The target was a plasmid stabilization system protein from the Bacteroidota/Chlorobiota group.

Target sequence: MSRKVFLSKTAEKKLDKLFKYLITEWSVKVKTDFVEKLDSSLEIIKKQPEIFPESKKGEGLKKCVITKQTILYYRYNSKRINIVTLFDTRQNPKKLDKEI

Starting nanobody, numbered sequentially and not by an antibody scheme: QWQLVESGGGLVQAGGSLRLSCTASGFDSPLFRMGWYRQTAGNEREWVAFILLVNTAEYADSVKGRFTISRDNAKNTVYLQMNSLKPEDTAVYYCAARNSFSSSTVDYWGQGTPVTVSS

The predicted pose of the binder on its target:
């Protein structure tokens, strides 16, 4: 069963910023390593979206840890996966409430 | 299956500009890389530029500062703005897609659009 994946504007902007940050402040290799983890997690979500934990921050909201610093939040149904946002674990958790 | 359709190639004088377009269809996720390769006669295709999202682009050294890649996700279209063109930019330009952000190989190719830069 293949669901169509949608990326919110918030998630898109945060991914753009994160890629630039990793290249600029670290290296192309660090960005590439992050991208590999992101792709692996997305493949799992596409095939088995139910297996990651539900977040208490919202009904039906799933969370997937990409790295120690980055959590991906998504919702899904039988036809779609909606990537809601990415969250930097070093930031104030209250900021997440505004994005979900 | 995936289709990539290029347009915008042609003949231009050195110092001129061209804008290539590539529209993608047949995919189930917006989470892929699109970009451009080019090929001169007798040589392998060489990488030119890729874009991950709207603002995350990578360029070959030979085109940095002259070429700009951009992406319109609503139209599933990638553009290559080529400025300050040189005769050595003459090639067939191929749209390319990798079906994930981390794929190291091109999974889908367009048919190619020829670009000729006259001196």
């Amino acid at each position: 069963m293949s669901r169509k994946v949608f990326l919110s504007k918030t998630a898109e902007k945060k991914l753009d910023k994160l890629f630039k940050y990793l290249i600029t402040e670290w290296s192309v290799k660090v960005k590439t390593d992050f991208v590999e983890k992101l792709d692996s997690s997305l493949e799992i979500i596409k095939k088995q979206p139910e297996i990651f934990p539900e977040s208490k921050k919202g009904e039906g909201l799933k969370k997937c840890v990409i790295t120690k610093q980055t959590i991906l939040y998504y919702r899904y149904n039988s036809k779609r996966i909606n990537i809601v946002t990415l969250f930097d674990t070093r930031q104030n958790p209250k900021k997440l409430d505004k994005e979900i | 299956q995936w289709q990539l359709v290029e347009s915008g190639g042609g003949l231009v004088q050195a110092g001129g500009s061209l804008r290539l377009s590539c529209t993608a269809s047949g995919f189930d996720s917006p989470l892929f890389r699109m970009g451009w390769y080019r090929q001169t006669a007798g040589n392998e295709r060489e990488w030119v530029a890729f874009i991950l999202l709207v603002n995350t682009a990578e360029y070959a050294d030979s085109v940095k500062g002259r070429f700009t890649i951009s992406r319109d996700n609503a139209k599933n279209t990638v553009y290559l703005q080529m400025n300050s063109l040189k005769p050595e930019d003459t090639a067939v330009y191929y749209c390319a897609a990798r079906n994930s952000f981390s794929s190291s190989t091109v999974d889908y190719w367009g048919q190619g659009t020829p670009v000729t830069v006259s001196s």

All structures and binding outcomes here are computed predictions, with no measurements behind them.

## Mutant 1: Ser29 to Phe

Ser29, in the binder's CDR1 loop, lay against target Val5 and was changed to Phe. The mutant scored below the starting design. It could not be placed reliably on the target, so its contacts were unknown, but a large ring may have been hard to accommodate beside the target's strand.

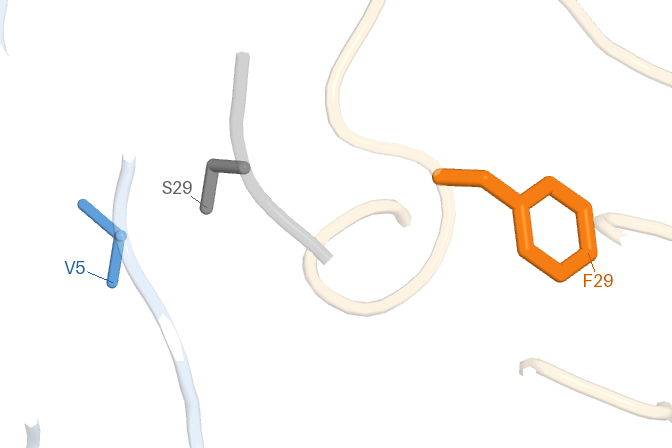
Ser29 to Phe near target Val5, overlaid on the earlier pose, with the old side chain gray, the new one orange and target residues blue. These views use one predicted model apiece and draw its polar contacts as dashes; the description keeps to bonds found in a majority of the models.

## Mutant 2: Leu53 to Gln

Gln replaced CDR2 Leu53, which rested on Leu15, Asp16 and Phe19 of a target helix. The mutation was predicted to be damaging, and no dependable binding mode emerged. A polar amide was probably a poor substitute for hydrocarbon here, since burying it beside nonpolar groups costs hydrogen bonds to water.

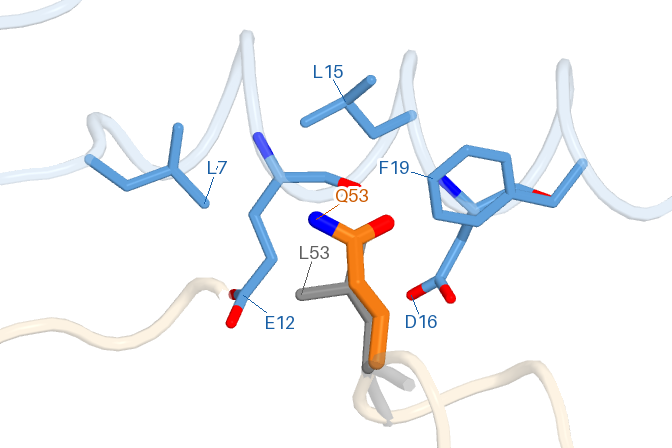
Leu53 to Gln, overlaid on the earlier pose near target Leu15, Asp16 and Phe19.

## Mutant 3: Leu52 to Met and Phe101 to His

CDR2 Leu52 became Met and CDR3 Phe101 became His. Both had touched target Phe19, and Phe101 had also met target Val35 and Leu38 while its backbone hydrogen-bonded to Asp39. The pair underperformed the starting design in silico, leaving the geometry uncertain. The smaller, more polar His may have covered this nonpolar patch poorly, although the two effects could not be separated.

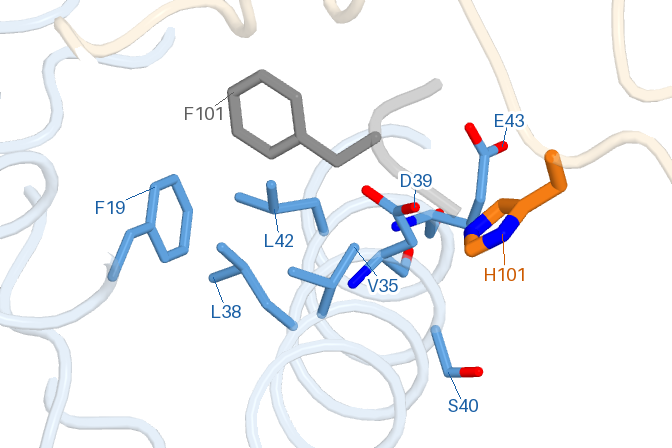
Phe101 to His, overlaid on the earlier pose near target Phe19, Val35, Leu38 and Asp39.

## Mutant 4: Leu52 to Phe and Phe101 to Asn

The same two binder residues bordering target Phe19 were changed again, Leu52 to Phe and Phe101 to Asn. By the score, this mutant was inferior to the starting design. It gave no trustworthy complex. A ring at position 52 apparently could not stand in for the one removed from 101, and may have been a burden itself.

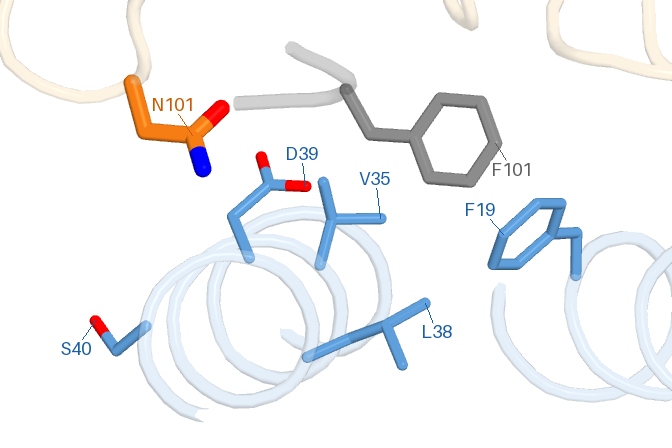
Phe101 to Asn, superimposed on the earlier pose beside target Phe19, Val35, Leu38 and Asp39.

## Mutant 5: Asn55 to Thr

CDR2 Asn55, which hydrogen-bonded to target Asp16 only through its backbone, became Thr. The mutant outperformed the starting design in silico and became the best design so far.

Thr55 kept the backbone bond and added side-chain hydrogen bonds to target Asp16 and Lys20. The backbone of binder Val54 also engaged Asp16, and binder Leu53 reached target Glu12, while binder Ser102 lost its packing against target Asp39. The short, branched Thr probably held its hydroxyl where the polar side of the helix could use it.

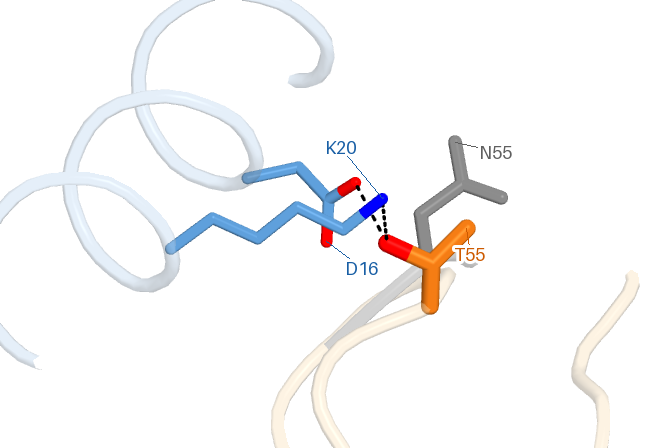
Asn55 to Thr, with target Asp16 and Lys20.

## Mutant 6: Leu52 to Ile and Ala57 to Thr

With Thr55 in place, binder Leu52, then touching target Phe19 and Lys31, became Ile, and Ala57, which had no lasting target contact, became Thr. The mutant scored far above the best design so far, and both mutations were carried forward.

Ile52 touched only Phe19, and Thr57 found no steady partner. CDR1 shifted: Ser29 moved from target Val5 to Lys4 and Phe6, Pro30 met Phe6, and Asp28 lost its hydrogen bonds to target Ser2 and Val5. These contacts did not readily explain so large a gain. Ile and Thr both favor extended backbones, so either or both may have steadied CDR2.

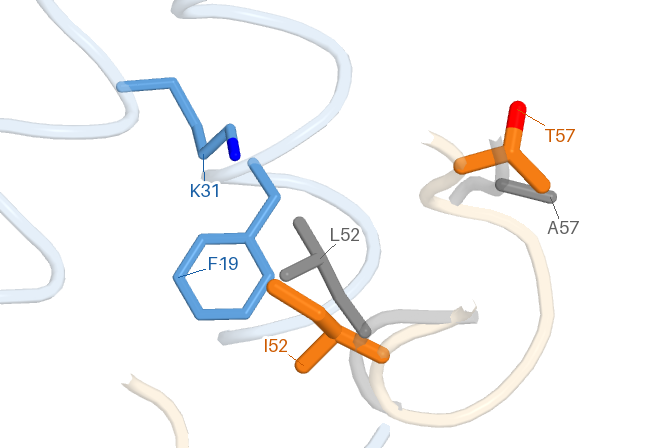
Leu52 to Ile and Ala57 to Thr, with target Phe19 and Lys31.

## Mutant 7: Leu53 to Phe and Phe101 to Trp

Binder Leu53, seated on target Leu15, Asp16 and Phe19, was enlarged to Phe. Binder Phe101, now among target Leu15, Phe19, Leu38 and Leu42, was enlarged to Trp. Together they were expected to hurt severely, and no credible pose was found. Since both positions addressed the same patch, either larger ring could have overfilled it.

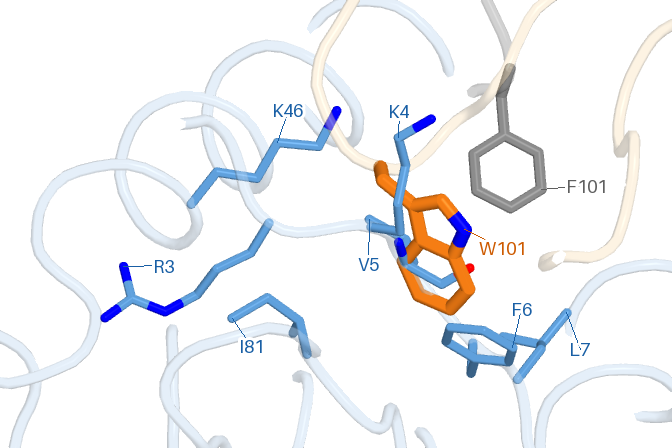
Phe101 to Trp, overlaid on the earlier pose, with target Arg3 through Leu7, Lys46 and Ile81.

## Mutant 8: Phe32 to Val and Val54 to Ser

CDR1 Phe32, which spanned target Val5, Phe6 and Leu7, became Val, while CDR2 Val54, which grazed target Asp16, became Ser. The mutant greatly underperformed the best design so far in silico.

Ser54 hydrogen-bonded to Asp16 through both backbone and side chain, but Val32 had no persistent contact, and CDR1 slipped from target Lys4 and Phe6 back toward Val5. Binder Arg33 also approached the like-charged target Lys31. Lost aromatic packing plausibly outweighed the new bonds, though this pair alone could not show that.

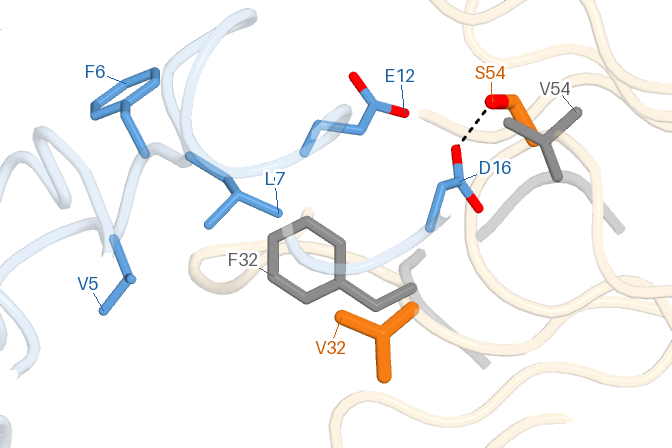
Phe32 to Val and Val54 to Ser, with target Val5, Phe6, Leu7, Glu12 and Asp16.

## Mutant 9: Asp28 to His

His replaced CDR1 Asp28, which only brushed target Lys4 and Phe6. The mutation was predicted to be tolerated, scoring about level with the best design so far, and was not kept. His28 made glancing contact with Phe6, and binder Ser100 lost a hydrogen bond to target Asp39. So lightly engaged a position probably depended little on its charge.

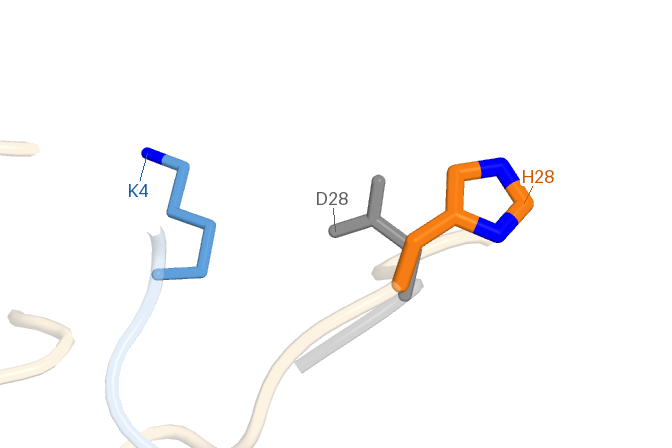
Asp28 to His, beside target Lys4.

## Mutant 10: Phe101 to Ser

Binder Phe101 alone was changed to Ser, removing the ring that lay among target Leu15, Phe19, Leu38 and Leu42. This mutant scored far below the best design so far and had no reliable placement. Ser was presumably too small and polar to fill the hydrophobic surface between the helices, a reading consistent with the earlier His and Asn mutants.

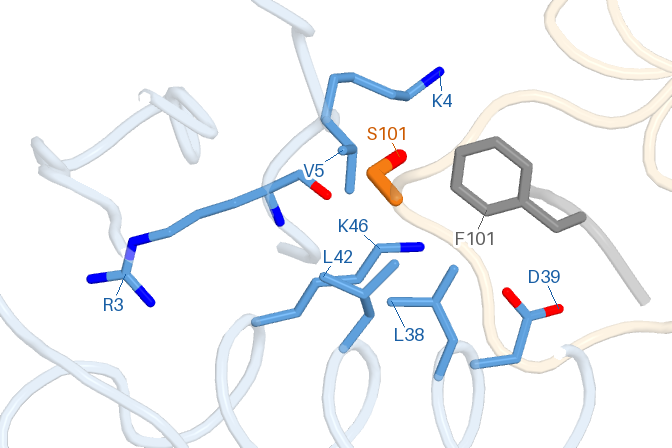
Phe101 to Ser, superimposed on the earlier pose, with target residues including Val5, Leu38, Asp39 and Leu42.

## Mutant 11: Ile52 to Met and Asn99 to Ile

Binder Ile52, in contact with target Phe19, became Met. CDR3 Asn99, which lay against target Val5 and hydrogen-bonded to its backbone, became Ile. The combination was predicted to be highly damaging.

Met52 still reached Phe19, but Ile99 made no stable contact. Binder Ser29 and Phe32 left target Phe6, although Thr55 and Thr56 gained hydrogen bonds to the target helix. An Ile side chain cannot bond to a backbone as an amide can, and Met is more flexible than Ile, so either mutation may have contributed.

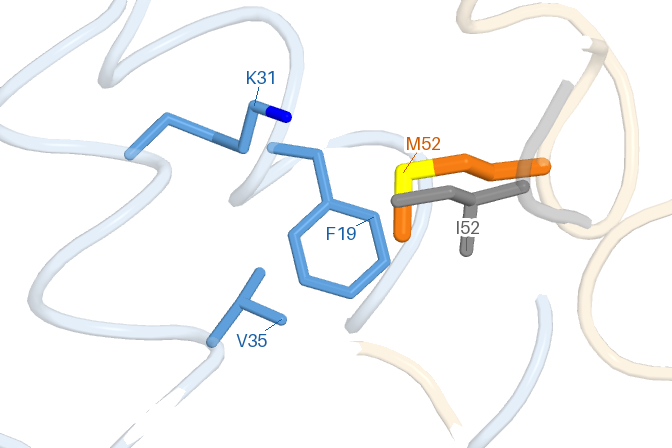
Ile52 to Met, with target Phe19, Lys31 and Val35.

## Mutant 12: Phe32 to Val

Binder Phe32, lying across target Val5, Phe6 and Leu7, was now changed to Val on its own. The result was far inferior by the score to the best design so far. Val32 scarcely reached Leu7, and binder Asn99 and Ser100 lost their hydrogen bonds to target Val5 and Asp39, respectively. The ring seemed to support its neighbors as well as cover the strand, and its loss was enough to account for mutant 8.

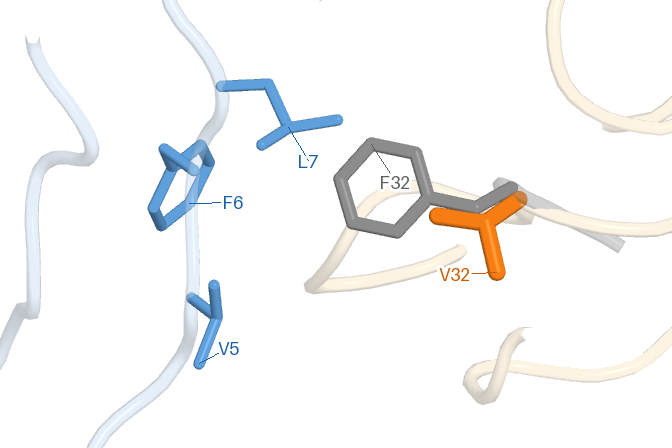
Phe32 to Val, with target Val5, Phe6 and Leu7.

## Mutant 13: Pro30 to Glu and Leu53 to Tyr

Binder Pro30, resting on target Phe6, became Glu, and binder Leu53, on target Leu15, Asp16 and Phe19, became Tyr. The mutant underperformed the best design so far by a wide margin in silico, and its binding mode was unresolved. Glu may have loosened CDR1 by replacing a rigid, nonpolar residue, or Tyr may have been too bulky against the helix.

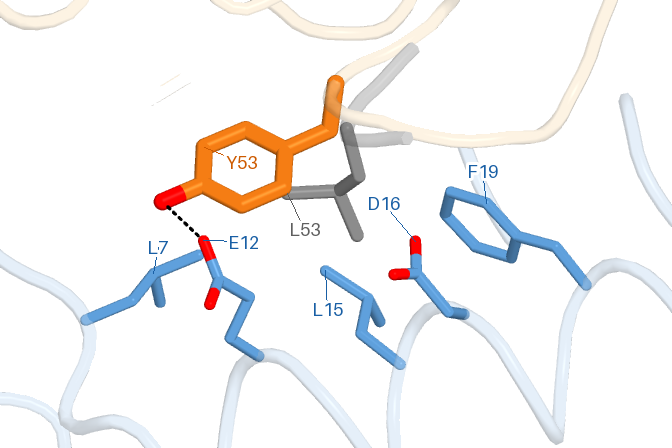
Leu53 to Tyr, with target Leu7, Glu12, Leu15, Asp16 and Phe19.

## Mutant 14: Val54 to Ser and Thr56 to Ile

In CDR2, Val54, at the fringe of target Asp16, became Ser, and Thr56, which touched target Phe19 and Lys31, became Ile. These mutations were expected to hurt greatly.

The nanobody adopted a different pose, with Ser54 hydrogen-bonded to target Asp39 and Glu43, and Ile56 against target Val5 and Leu7. A larger, wholly nonpolar residue at 56 may have suited the original site poorly, but the rearrangement made the cause hard to assign.

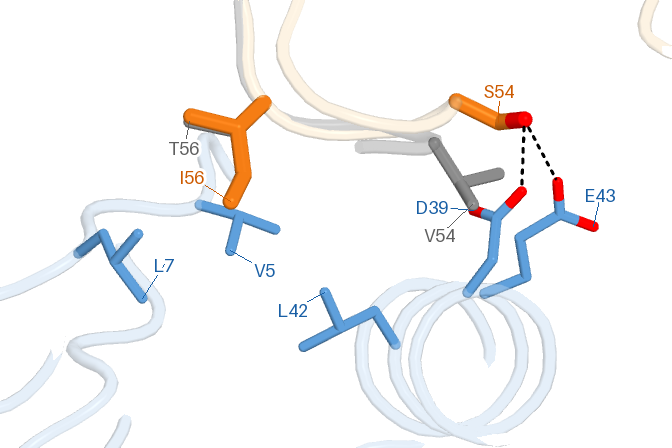
Thr56 to Ile and Val54 to Ser, with the old binder overlaid on the new pose near target Val5, Leu7, Asp39, Leu42 and Glu43.

## Mutant 15: Ser29 to Trp

Trp replaced binder Ser29, which by now sat against target Lys4 and Phe6. The mutant scored far below the best design so far. Trp29 lay on target Lys46 instead, and the binder lost the contact of Pro30 with target Phe6, the bond from Asn99 to target Val5, and the packing of Phe101 on target Leu15. As with Phe earlier, a bulky ring probably did not fit where Ser had.

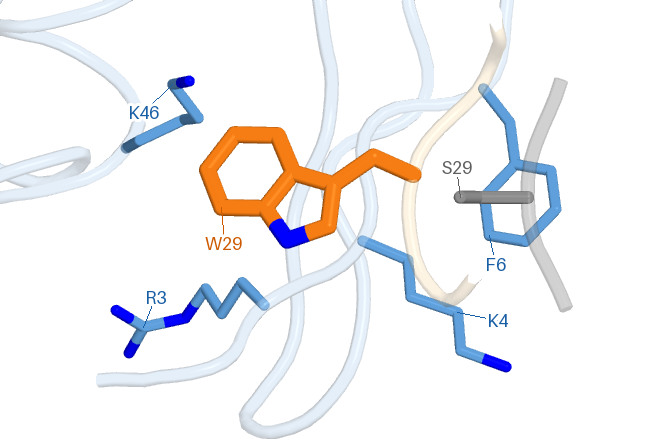
Ser29 to Trp, with target Arg3, Lys4, Phe6 and Lys46.

## Mutant 16: Thr56 to Met

Binder Thr56, next to target Phe19 and Lys31, was changed to Met. The mutation was predicted to be strongly damaging. Met56 extended over target Phe19, Lys20 and Ile23, but in CDR1, Ser29 lost target Phe6, and Phe32 lost both Val5 and Phe6. The longer side chain may have tilted the binder away from the strand, gaining local packing at the expense of another loop.

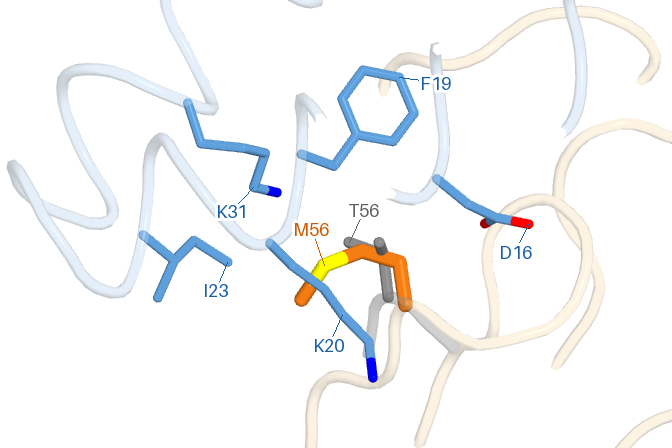
Thr56 to Met, with target Asp16, Phe19, Lys20, Ile23 and Lys31.

## Mutant 17: Val54 to Ser

Binder Val54, only lightly in contact with target Asp16, was changed to Ser alone. The mutant was superior by the score to the best design so far and replaced it.

Ser54 hydrogen-bonded to target Glu12 and, through its backbone, to Asp16. Binder Thr56 also gained bonds to Asp16, and binder Leu53 met Glu12, although Ser29, Phe32 and Asn99 of the binder gave up some contact with the target strand. A small hydroxyl probably suited this acidic surface better than Val did. The result also pointed to the accompanying mutations as the liabilities in mutants 8 and 14.

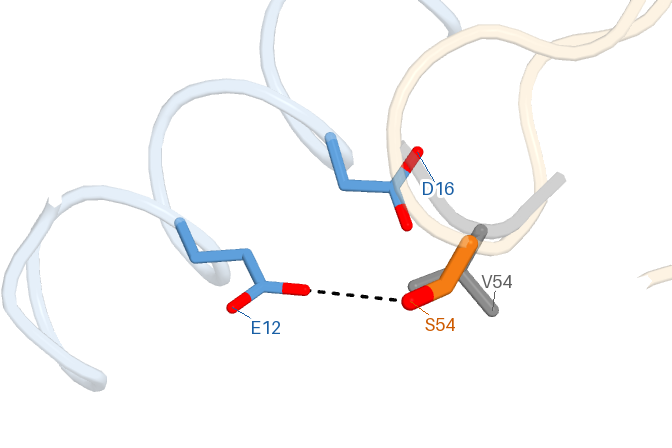
Val54 to Ser, with target Glu12 and Asp16.

## The resulting design and its interface

Mutant 17 was the best design overall and scored far above the start. It carried Leu52 to Ile, Val54 to Ser, Asn55 to Thr and Ala57 to Thr, all in CDR2.

Final sequence: QWQLVESGGGLVQAGGSLRLSCTASGFDSPLFRMGWYRQTAGNEREWVAFIILSTTTEYADSVKGRFTISRDNAKNTVYLQMNSLKPEDTAVYYCAARNSFSSSTVDYWGQGTPVTVSS

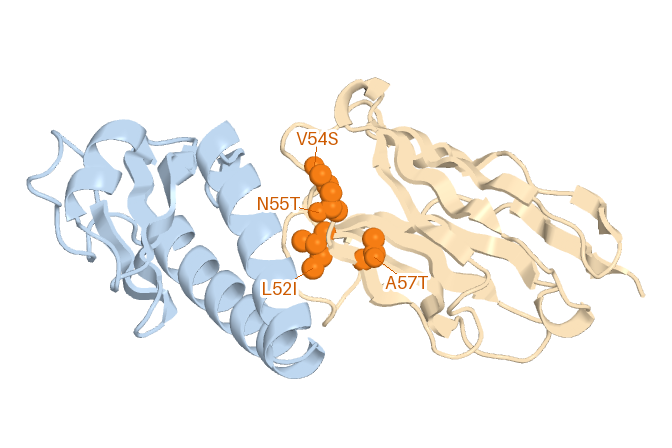
The whole final complex, with the target pale blue, the binder pale orange and side chains that differ from the start as orange spheres.

The predictions favored a closely fitted hydrophobic center. In the confidently modelled final complex, binder Phe101 covered target Leu15, Phe19, Leu38 and Leu42, while the aliphatic Ile52 and Leu53 of the binder converged on Phe19. Along the target strand from Lys4 to Leu7, the preferred binder residues were an aromatic Phe32 and a small Ser29, with Pro30 resting on target Phe6.

Around that center, the predictions favored short hydroxyl side chains facing acidic residues: binder Ser54, Thr55 and Thr56 at target Glu12 and Asp16, and binder Ser102 at target Asp39. Salt bridges joined binder Glu58 to target Lys31 and binder Asp28 to target Lys4, though the former was never varied and position 28 had earlier tolerated His.

The changes to avoid, by these predictions, were shrinking binder Phe32 or Phe101, making position 53 polar, and adding bulk at 29 or 56. Larger rings at 53 and 101 and the loss of Asn99 were also disfavored, but were tested only alongside other mutations.